Mutations in a minibinder designed against a CdiI immunity protein

The target was a CdiI immunity protein domain-containing protein from Pseudomonadota.

Target sequence: MDDLSLLLTRFVSGEDTSLATADSLEVLLDEAYPDDEVVQNAVIALASYRPGGGPFLFDTSEIQRRLLRLRDYLSRRT

Starting binder sequence: MDEYERLARSMSEDELQETKEQLQDVADERAAFAMRQYRRDIAEALEEGEDDEELERLYERFTRRLERLKDRFGFQIRLLQRVLQEKRRRQ

The two are predicted to dock like this:
Amino acid sequence: MDDLSLLLTRFVSGEDTSLATADSLEVLLDEAYPDDEVVQNAVIALASYRPGGGPFLFDTSEIQRRLLRLRDYLSRRT
Amino acid sequence: MDEYERLARSMSEDELQETKEQLQDVADERAAFAMRQYRRDIAEALEEGEDDEELERLYERFTRRLERLKDRFGFQIRLLQRVLQEKRRRQ
Repeated sequence: MDDLSLLLTRFVSGEDTSLATADSLEVLLDEAYPDDEVVQNAVIALASYRPGGGPFLFDTSEIQRRLLRLRDYLSRRT
Repeated sequence: MDEYERLARSMSEDELQETKEQLQDVADERAAFAMRQYRRDIAEALEEGEDDEELERLYERFTRRLERLKDRFGFQIRLLQRVLQEKRRRQ
């Protein structure tokens, strides 16, 4: 299992929702899909992630929701 | 009027100040984490004998992350600062 798939699964499941994992996901996604606007929107959201949330920020559940949709999108992308 | 400006204008002076400080703290933490990850990546690449091409890739990845942080959080903090000062002038 590659690192991206592993970290996506861990974050979505709640096993690892740390800022370190979010940062690693941002880097891996940005590097793998630099020109994909759907992926880049998730990259931007990850950059604004804070577990407790706040104005202009995304909490854990919002990031999990976005990453779940992204995983489905990536599975259909050729 | 975009959604960020509408949200900022709905906040009290205390909320604006708190949000601005919160965003600055998040931006600082993210930048520090990016720097630590970059230093770790470089150290690992050197230990594994990676070439200059890999080292350059790691640097470009790191600078792209910093630029994204600067652009996003900088815009939001400046917006909050502007709205806060407008509210202070009206009082």

All structures and effects on binding described here were predicted by computation, not measured.

Round 1 introduced F33L/R72H into the binder. Phe33, in helix 2, had rested on target Ala20 and Asp23, and Arg72, in helix 3, on target Ile44. The pair was strongly favored by the calculation and became the baseline. Leu33 kept the Asp23 contact and His72 stayed on Ile44, while new salt bridges joined binder Glu29 to target Arg50 and binder Arg65 to target Glu26. The smaller side chains may have let the binder settle differently, though neither mutation was tested alone.

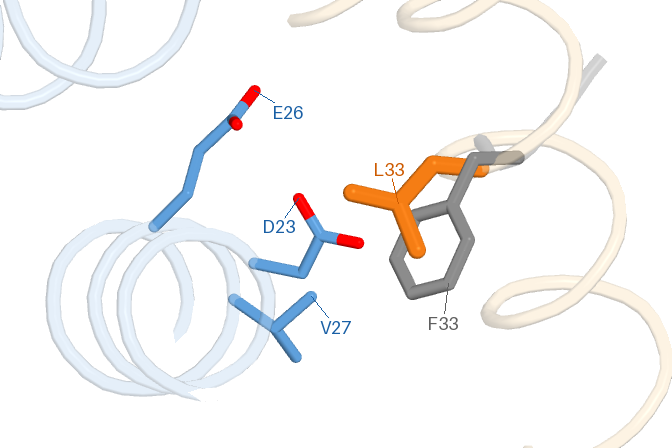
F33L near target Asp23, Glu26 and Val27, with the old binder overlaid on the new pose (old side chain gray, new orange, target residues blue). Only one of the repeated predictions is pictured each time, with dashes for its possible hydrogen bonds; the description keeps to bonds found in a majority of the models.

Round 2 tested R68N/F73Y in helix 3. Arg68 had formed a salt bridge with target Glu37 and hydrogen bonds to Gln40 and the Pro34 backbone, while Phe73 lay against target Ala47. The variant ranked far lower. Tyr73 gained a hydrogen bond to the Ala47 backbone, but Asn68 made no lasting contact, probably because a short, neutral side chain could not replace arginine's reach and charge.

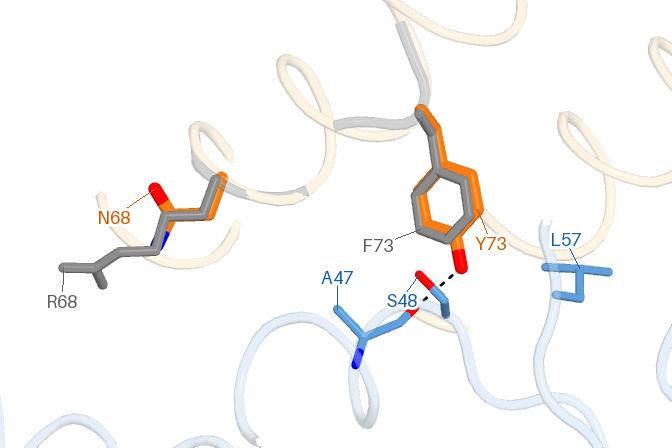
R68N/F73Y with target Ala47, Ser48 and Leu57, the old binder overlaid on the new pose.

Round 3 made D25E/R30A/A32G in helix 2. Of these positions, only Arg30 had steadily engaged the target, pairing with Asp23 and Glu26 and touching Ala47, but also lying near the positive Arg50. The mutations were expected to help greatly and were carried forward. Ala30 only grazed Glu26 and Ala47, while binder Arg61 and Arg65 gained packing on target Pro34 and Asp30, respectively. Relief of crowding and charge repulsion at position 30 is a plausible cause, although the other mutations may have contributed.

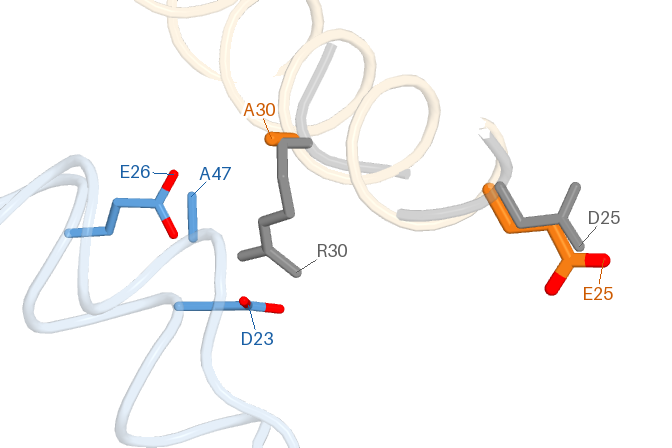
R30A and D25E with target Asp23, Glu26 and Ala47.

Round 4 tried L23R/L69F. Leu23, in helix 2, had packed against target Phe56 and Leu57, and Leu69, in helix 3, had brushed target Ile44 and Ala47. The ranking hardly moved, and the baseline was kept. Arg23 hydrogen-bonded to target Ser48 and the Phe56 backbone, and Phe69 packed more closely, but binder Val26 left target Arg50 and Leu57. The gains and losses may have cancelled.

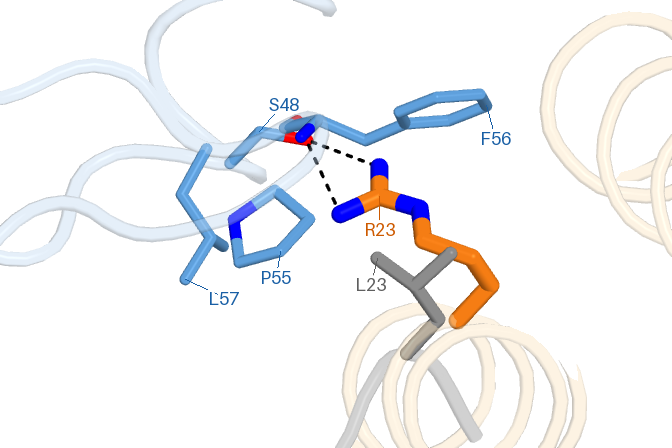
L23R with target Ser48, Pro55, Phe56 and Leu57.

Round 5 applied Q22E/R65A. Gln22, in helix 2, had touched target Leu57, and Arg65, in helix 3, had formed salt bridges with target Glu26 and Asp30. By the model, binding was about as likely as before, and the baseline stood. Glu22 still met Leu57, whereas Ala65 gave up the salt bridges, suggesting that they were dispensable.

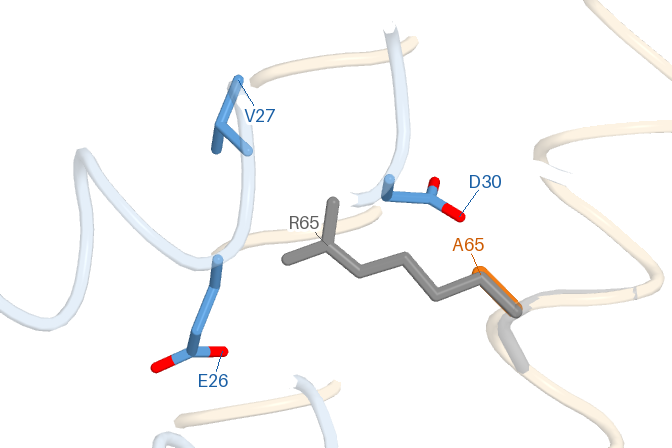
R65A with target Glu26, Val27 and Asp30.

Round 6 combined L7E/L69D/L79F. Leu7, in helix 1, had covered target Pro55 and Phe56; in helix 3, Leu69 had skimmed target Ile44 and Ala47, and Leu79 target Phe56. The set was expected to hurt. Phe79 packed on Phe56 and Glu7 kept its partners, but Asp69 only grazed Ile44, and binder Val26 lost its packing. Placing carboxylates beside nonpolar surfaces probably carried a desolvation cost.

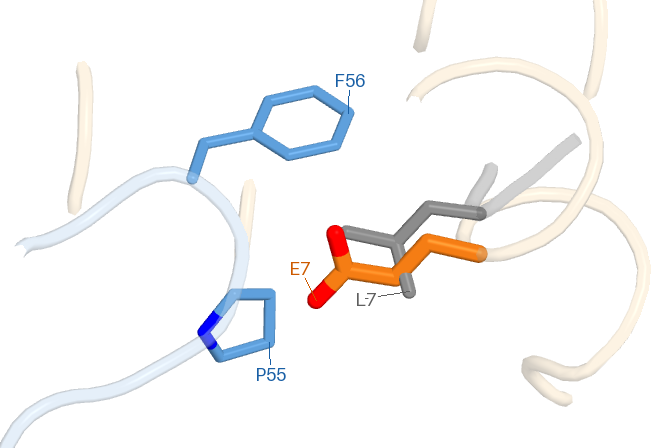
L7E with target Pro55 and Phe56.

Round 7 examined Y4N/R61Y/L80E. Tyr4, in helix 1, and Leu80, in helix 3, had both contacted target Phe56, while Arg61, in helix 3, lay on target Glu31 and Pro34. The calculation disfavored this variant. Tyr61 retained only Pro34, and binder Asp41 came near the similarly charged Glu31. Asn4 and Glu80 still reached Phe56 but, being polar, may have suited its ring less well.

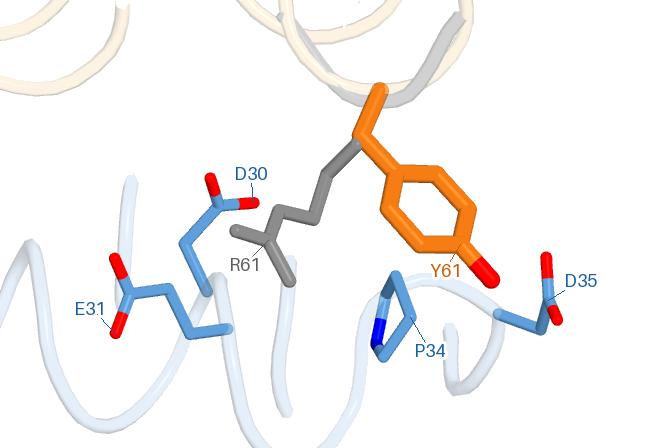
R61Y with target Asp30, Glu31, Pro34 and Asp35.

In round 8, Q22Y/H72E replaced the glutamine on target Leu57 and the histidine on target Ile44. The model made binding much less likely. No reliable pose emerged, so contacts could not explain the result; added bulk at position 22 or an acid beside Ile44 might have been responsible.

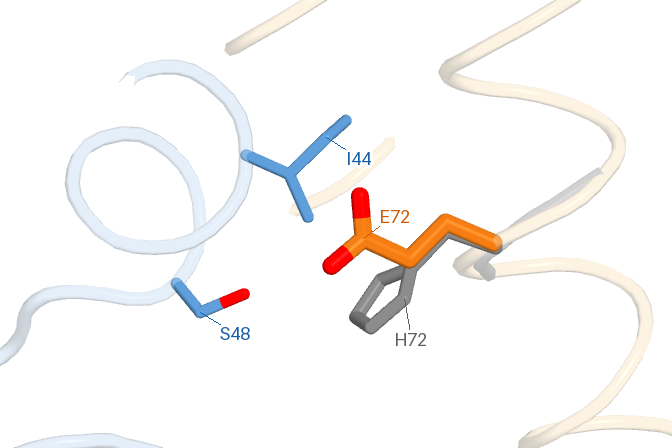
H72E with target Ile44 and Ser48, the variant overlaid on the earlier pose.

Round 9 introduced L23F/L79M, changing the leucine packed on target Phe56 and Leu57 and another at the fringe of Phe56. The design ranked lower. Phe23 kept the same partners and Met79 packed on Phe56, but binder Leu7 lost target Pro55 and binder Gln76 lost Phe56. The replacements may have displaced their neighbors around this target loop.

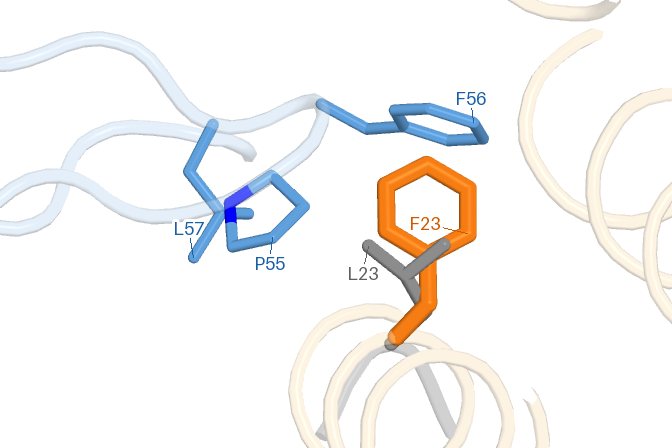
L23F with target Pro55, Phe56 and Leu57.

Round 10 tested E29R/L79E. Glu29, in helix 2, had paired with target Arg50, and Leu79 had lightly touched target Phe56. The calculation showed no clear preference, so neither mutation was kept. Glu79 had no stable contact, and Arg29 formed a salt bridge with target Asp23, perhaps offsetting repulsion from Arg50.

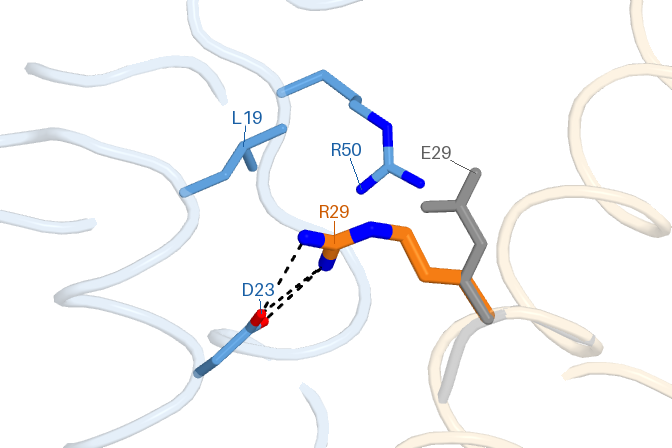
E29R with target Leu19, Asp23 and Arg50.

Round 11 made L33Y/R61N/L79W. Leu33 had nestled against target Asp23, Glu26 and Val27, Arg61 against target Glu31 and Pro34, and Leu79 had just reached target Phe56. The combination was strongly disfavored by the calculation. Tyr33 lost Glu26, Asn61 disengaged, and Trp79 remained peripheral. Poorer packing at positions 33 and 61 was the likely cost.

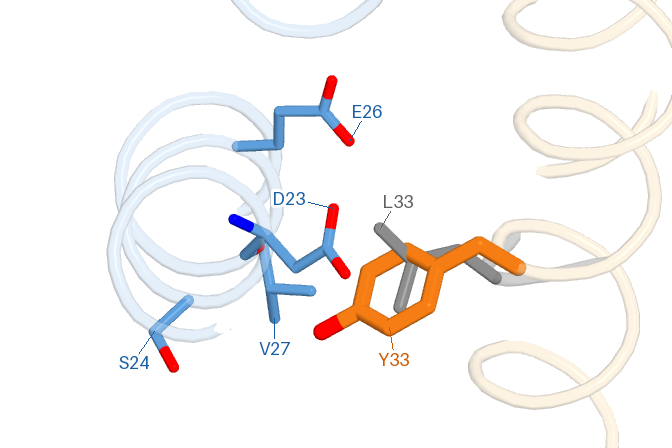
L33Y with target Asp23, Ser24, Glu26 and Val27.

Round 12 tried Y4W/V26E/L80E. Val26, in helix 2, had sat against target Arg50 and Leu57, with Tyr4 and Leu80 on target Phe56. These mutations were expected to hurt severely. The binder could not be placed with confidence, leaving the cause uncertain, but the new acids may have disrupted nonpolar packing on the target loop.

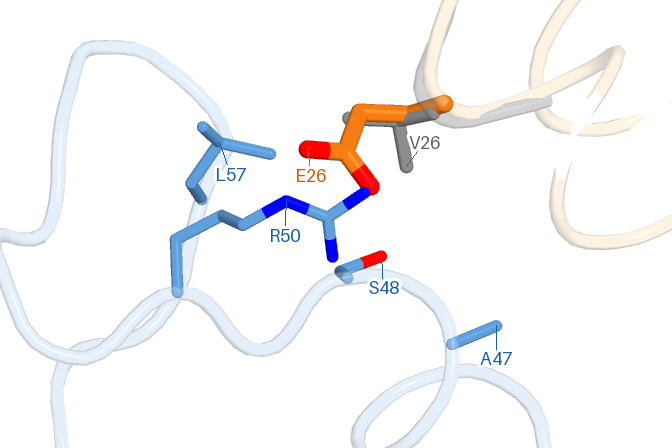
V26E with target Ala47, Ser48, Arg50 and Leu57, the variant overlaid on the earlier pose.

Round 13 applied V26N/L33W/R65K. On the target, the valine had contacted Arg50 and Leu57, the leucine Asp23, Glu26 and Val27, and the arginine Glu26 and Asp30. The variant ranked far below the baseline and yielded no trustworthy pose. Because alanine had been tolerated at position 65, the polar Asn26 or bulky Trp33 seemed the likelier cause.

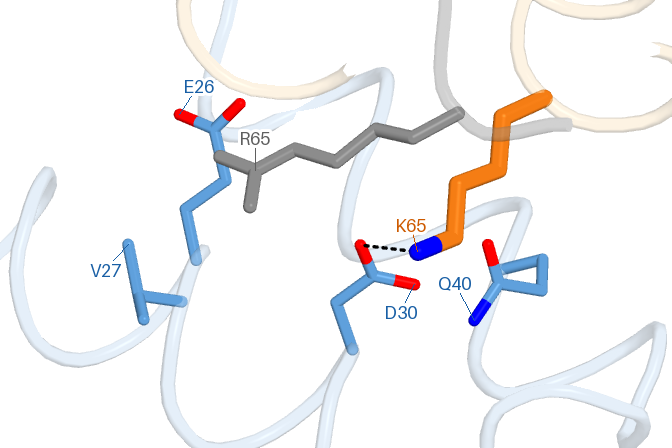
R65K with target Glu26, Val27, Asp30 and Gln40.

In round 14, Q22I/V26Y altered residues that had both touched target Leu57, the valine also meeting target Arg50. By the model, this design was far less likely to bind. Ile22 scarcely reached Leu57, while Tyr26 kept its partners and added a hydrogen bond to Arg50. The contacts did not readily explain so large a drop, though tyrosine may have been too big for the site.

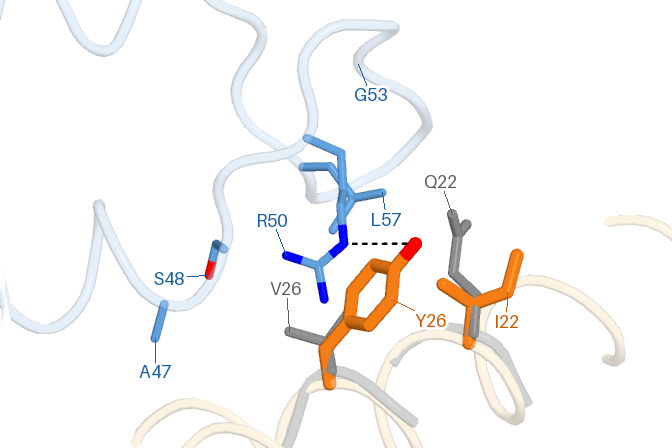
V26Y and Q22I with target Ala47, Ser48, Arg50, Gly53 and Leu57.

Round 15 combined Y4M/L23F/R68E. Tyr4 had leaned on target Phe56, Leu23 on target Phe56 and Leu57, and Arg68 had paired with target Glu37 while touching Gln40. The calculation heavily disfavored the set and gave no dependable pose. Repulsion between Glu68 and target Glu37 would fit the loss seen with R68N, although positions 4 and 23 had also changed in other lower-ranked variants.

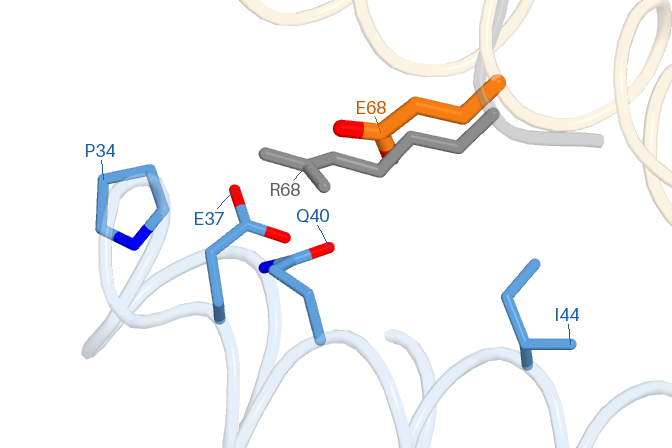
R68E with target Pro34, Glu37, Gln40 and Ile44, the variant overlaid on the earlier pose.

Round 16 examined M11L/E53G/L80A. Met11, in a loop, had touched target Pro55 and Leu80 target Phe56, whereas Glu53, in helix 3, had no steady partner. The mutations were expected neither to help nor to hurt and were not retained. Leu11 stayed on Pro55, and Ala80 nearly lost Phe56. Binder Thr19 gained contact with that ring, possibly compensating.

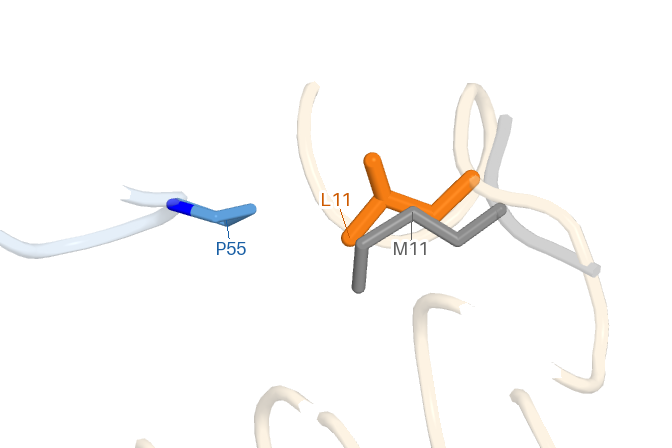
M11L with target Pro55.

Round 17 introduced L7Y/L33Y/Q76H. Leu7 had lain on target Pro55 and Phe56, Leu33 on target Asp23, Glu26 and Val27, and Gln76, in helix 3, on target Phe56. The design ranked much lower. Tyr7 and His76 kept their partners, but Tyr33 again lost Glu26, and binder Arg61 and Arg65 lost packing on target Pro34 and Asp30. Every return to an aromatic residue at position 33 had accompanied a large drop, suggesting a size limit there.

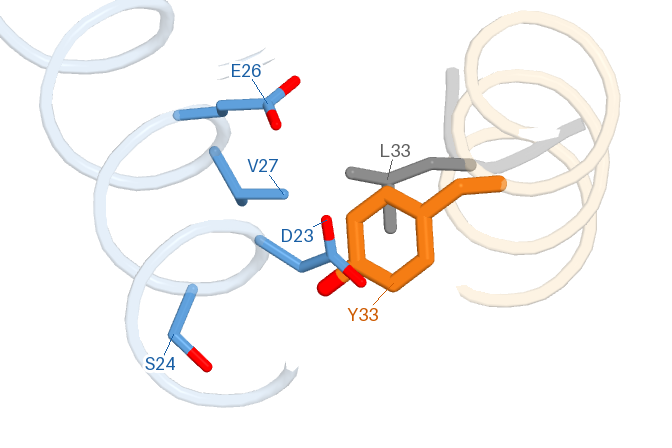
L33Y beside target Asp23, Ser24, Glu26 and Val27.

The best design overall was the baseline set in round 3, carrying D25E/R30A/A32G/F33L/R72H. It ranked far higher than the starting binder, and its interface was predicted with confidence.

Final binder sequence: MDEYERLARSMSEDELQETKEQLQEVADEAAGLAMRQYRRDIAEALEEGEDDEELERLYERFTRRLERLKDHFGFQIRLLQRVLQEKRRRQ

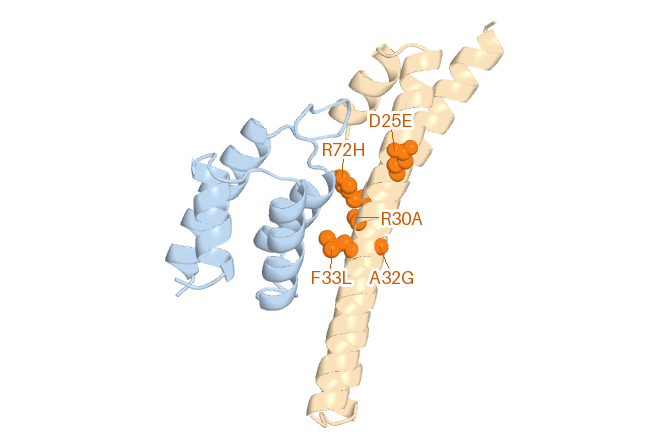
The final complex, with the target pale blue, the binder pale orange and the side chains that differ from the start as orange spheres.

Because mutations were always made in groups, preferences at single positions remain inferences. The predictions favored compact nonpolar side chains on binder helix 2: Val26 against target Arg50 and Leu57, Leu33 against target Asp23, Glu26 and Val27, and alanine rather than arginine at position 30. On helix 3, they favored a long, positive Arg68 reaching target Glu37, with Arg61 on target Glu31 and Pro34, His72 on target Ile44 and Phe73 on target Ala47 and Ser48. The target loop from Pro55 to Leu57 appeared to suit a largely hydrophobic cover that included binder Tyr4, Leu7 and Leu23, although arginine at 23 and alanine at 80 were tolerated. The salt bridges of binder Glu29 and Arg65 seemed replaceable or dispensable. The calculations argued against aromatic residues at binder positions 23, 26 and 33, polar residues at 26, acids at 7, 69, 72 and 80, and the loss of Arg61 or Arg68.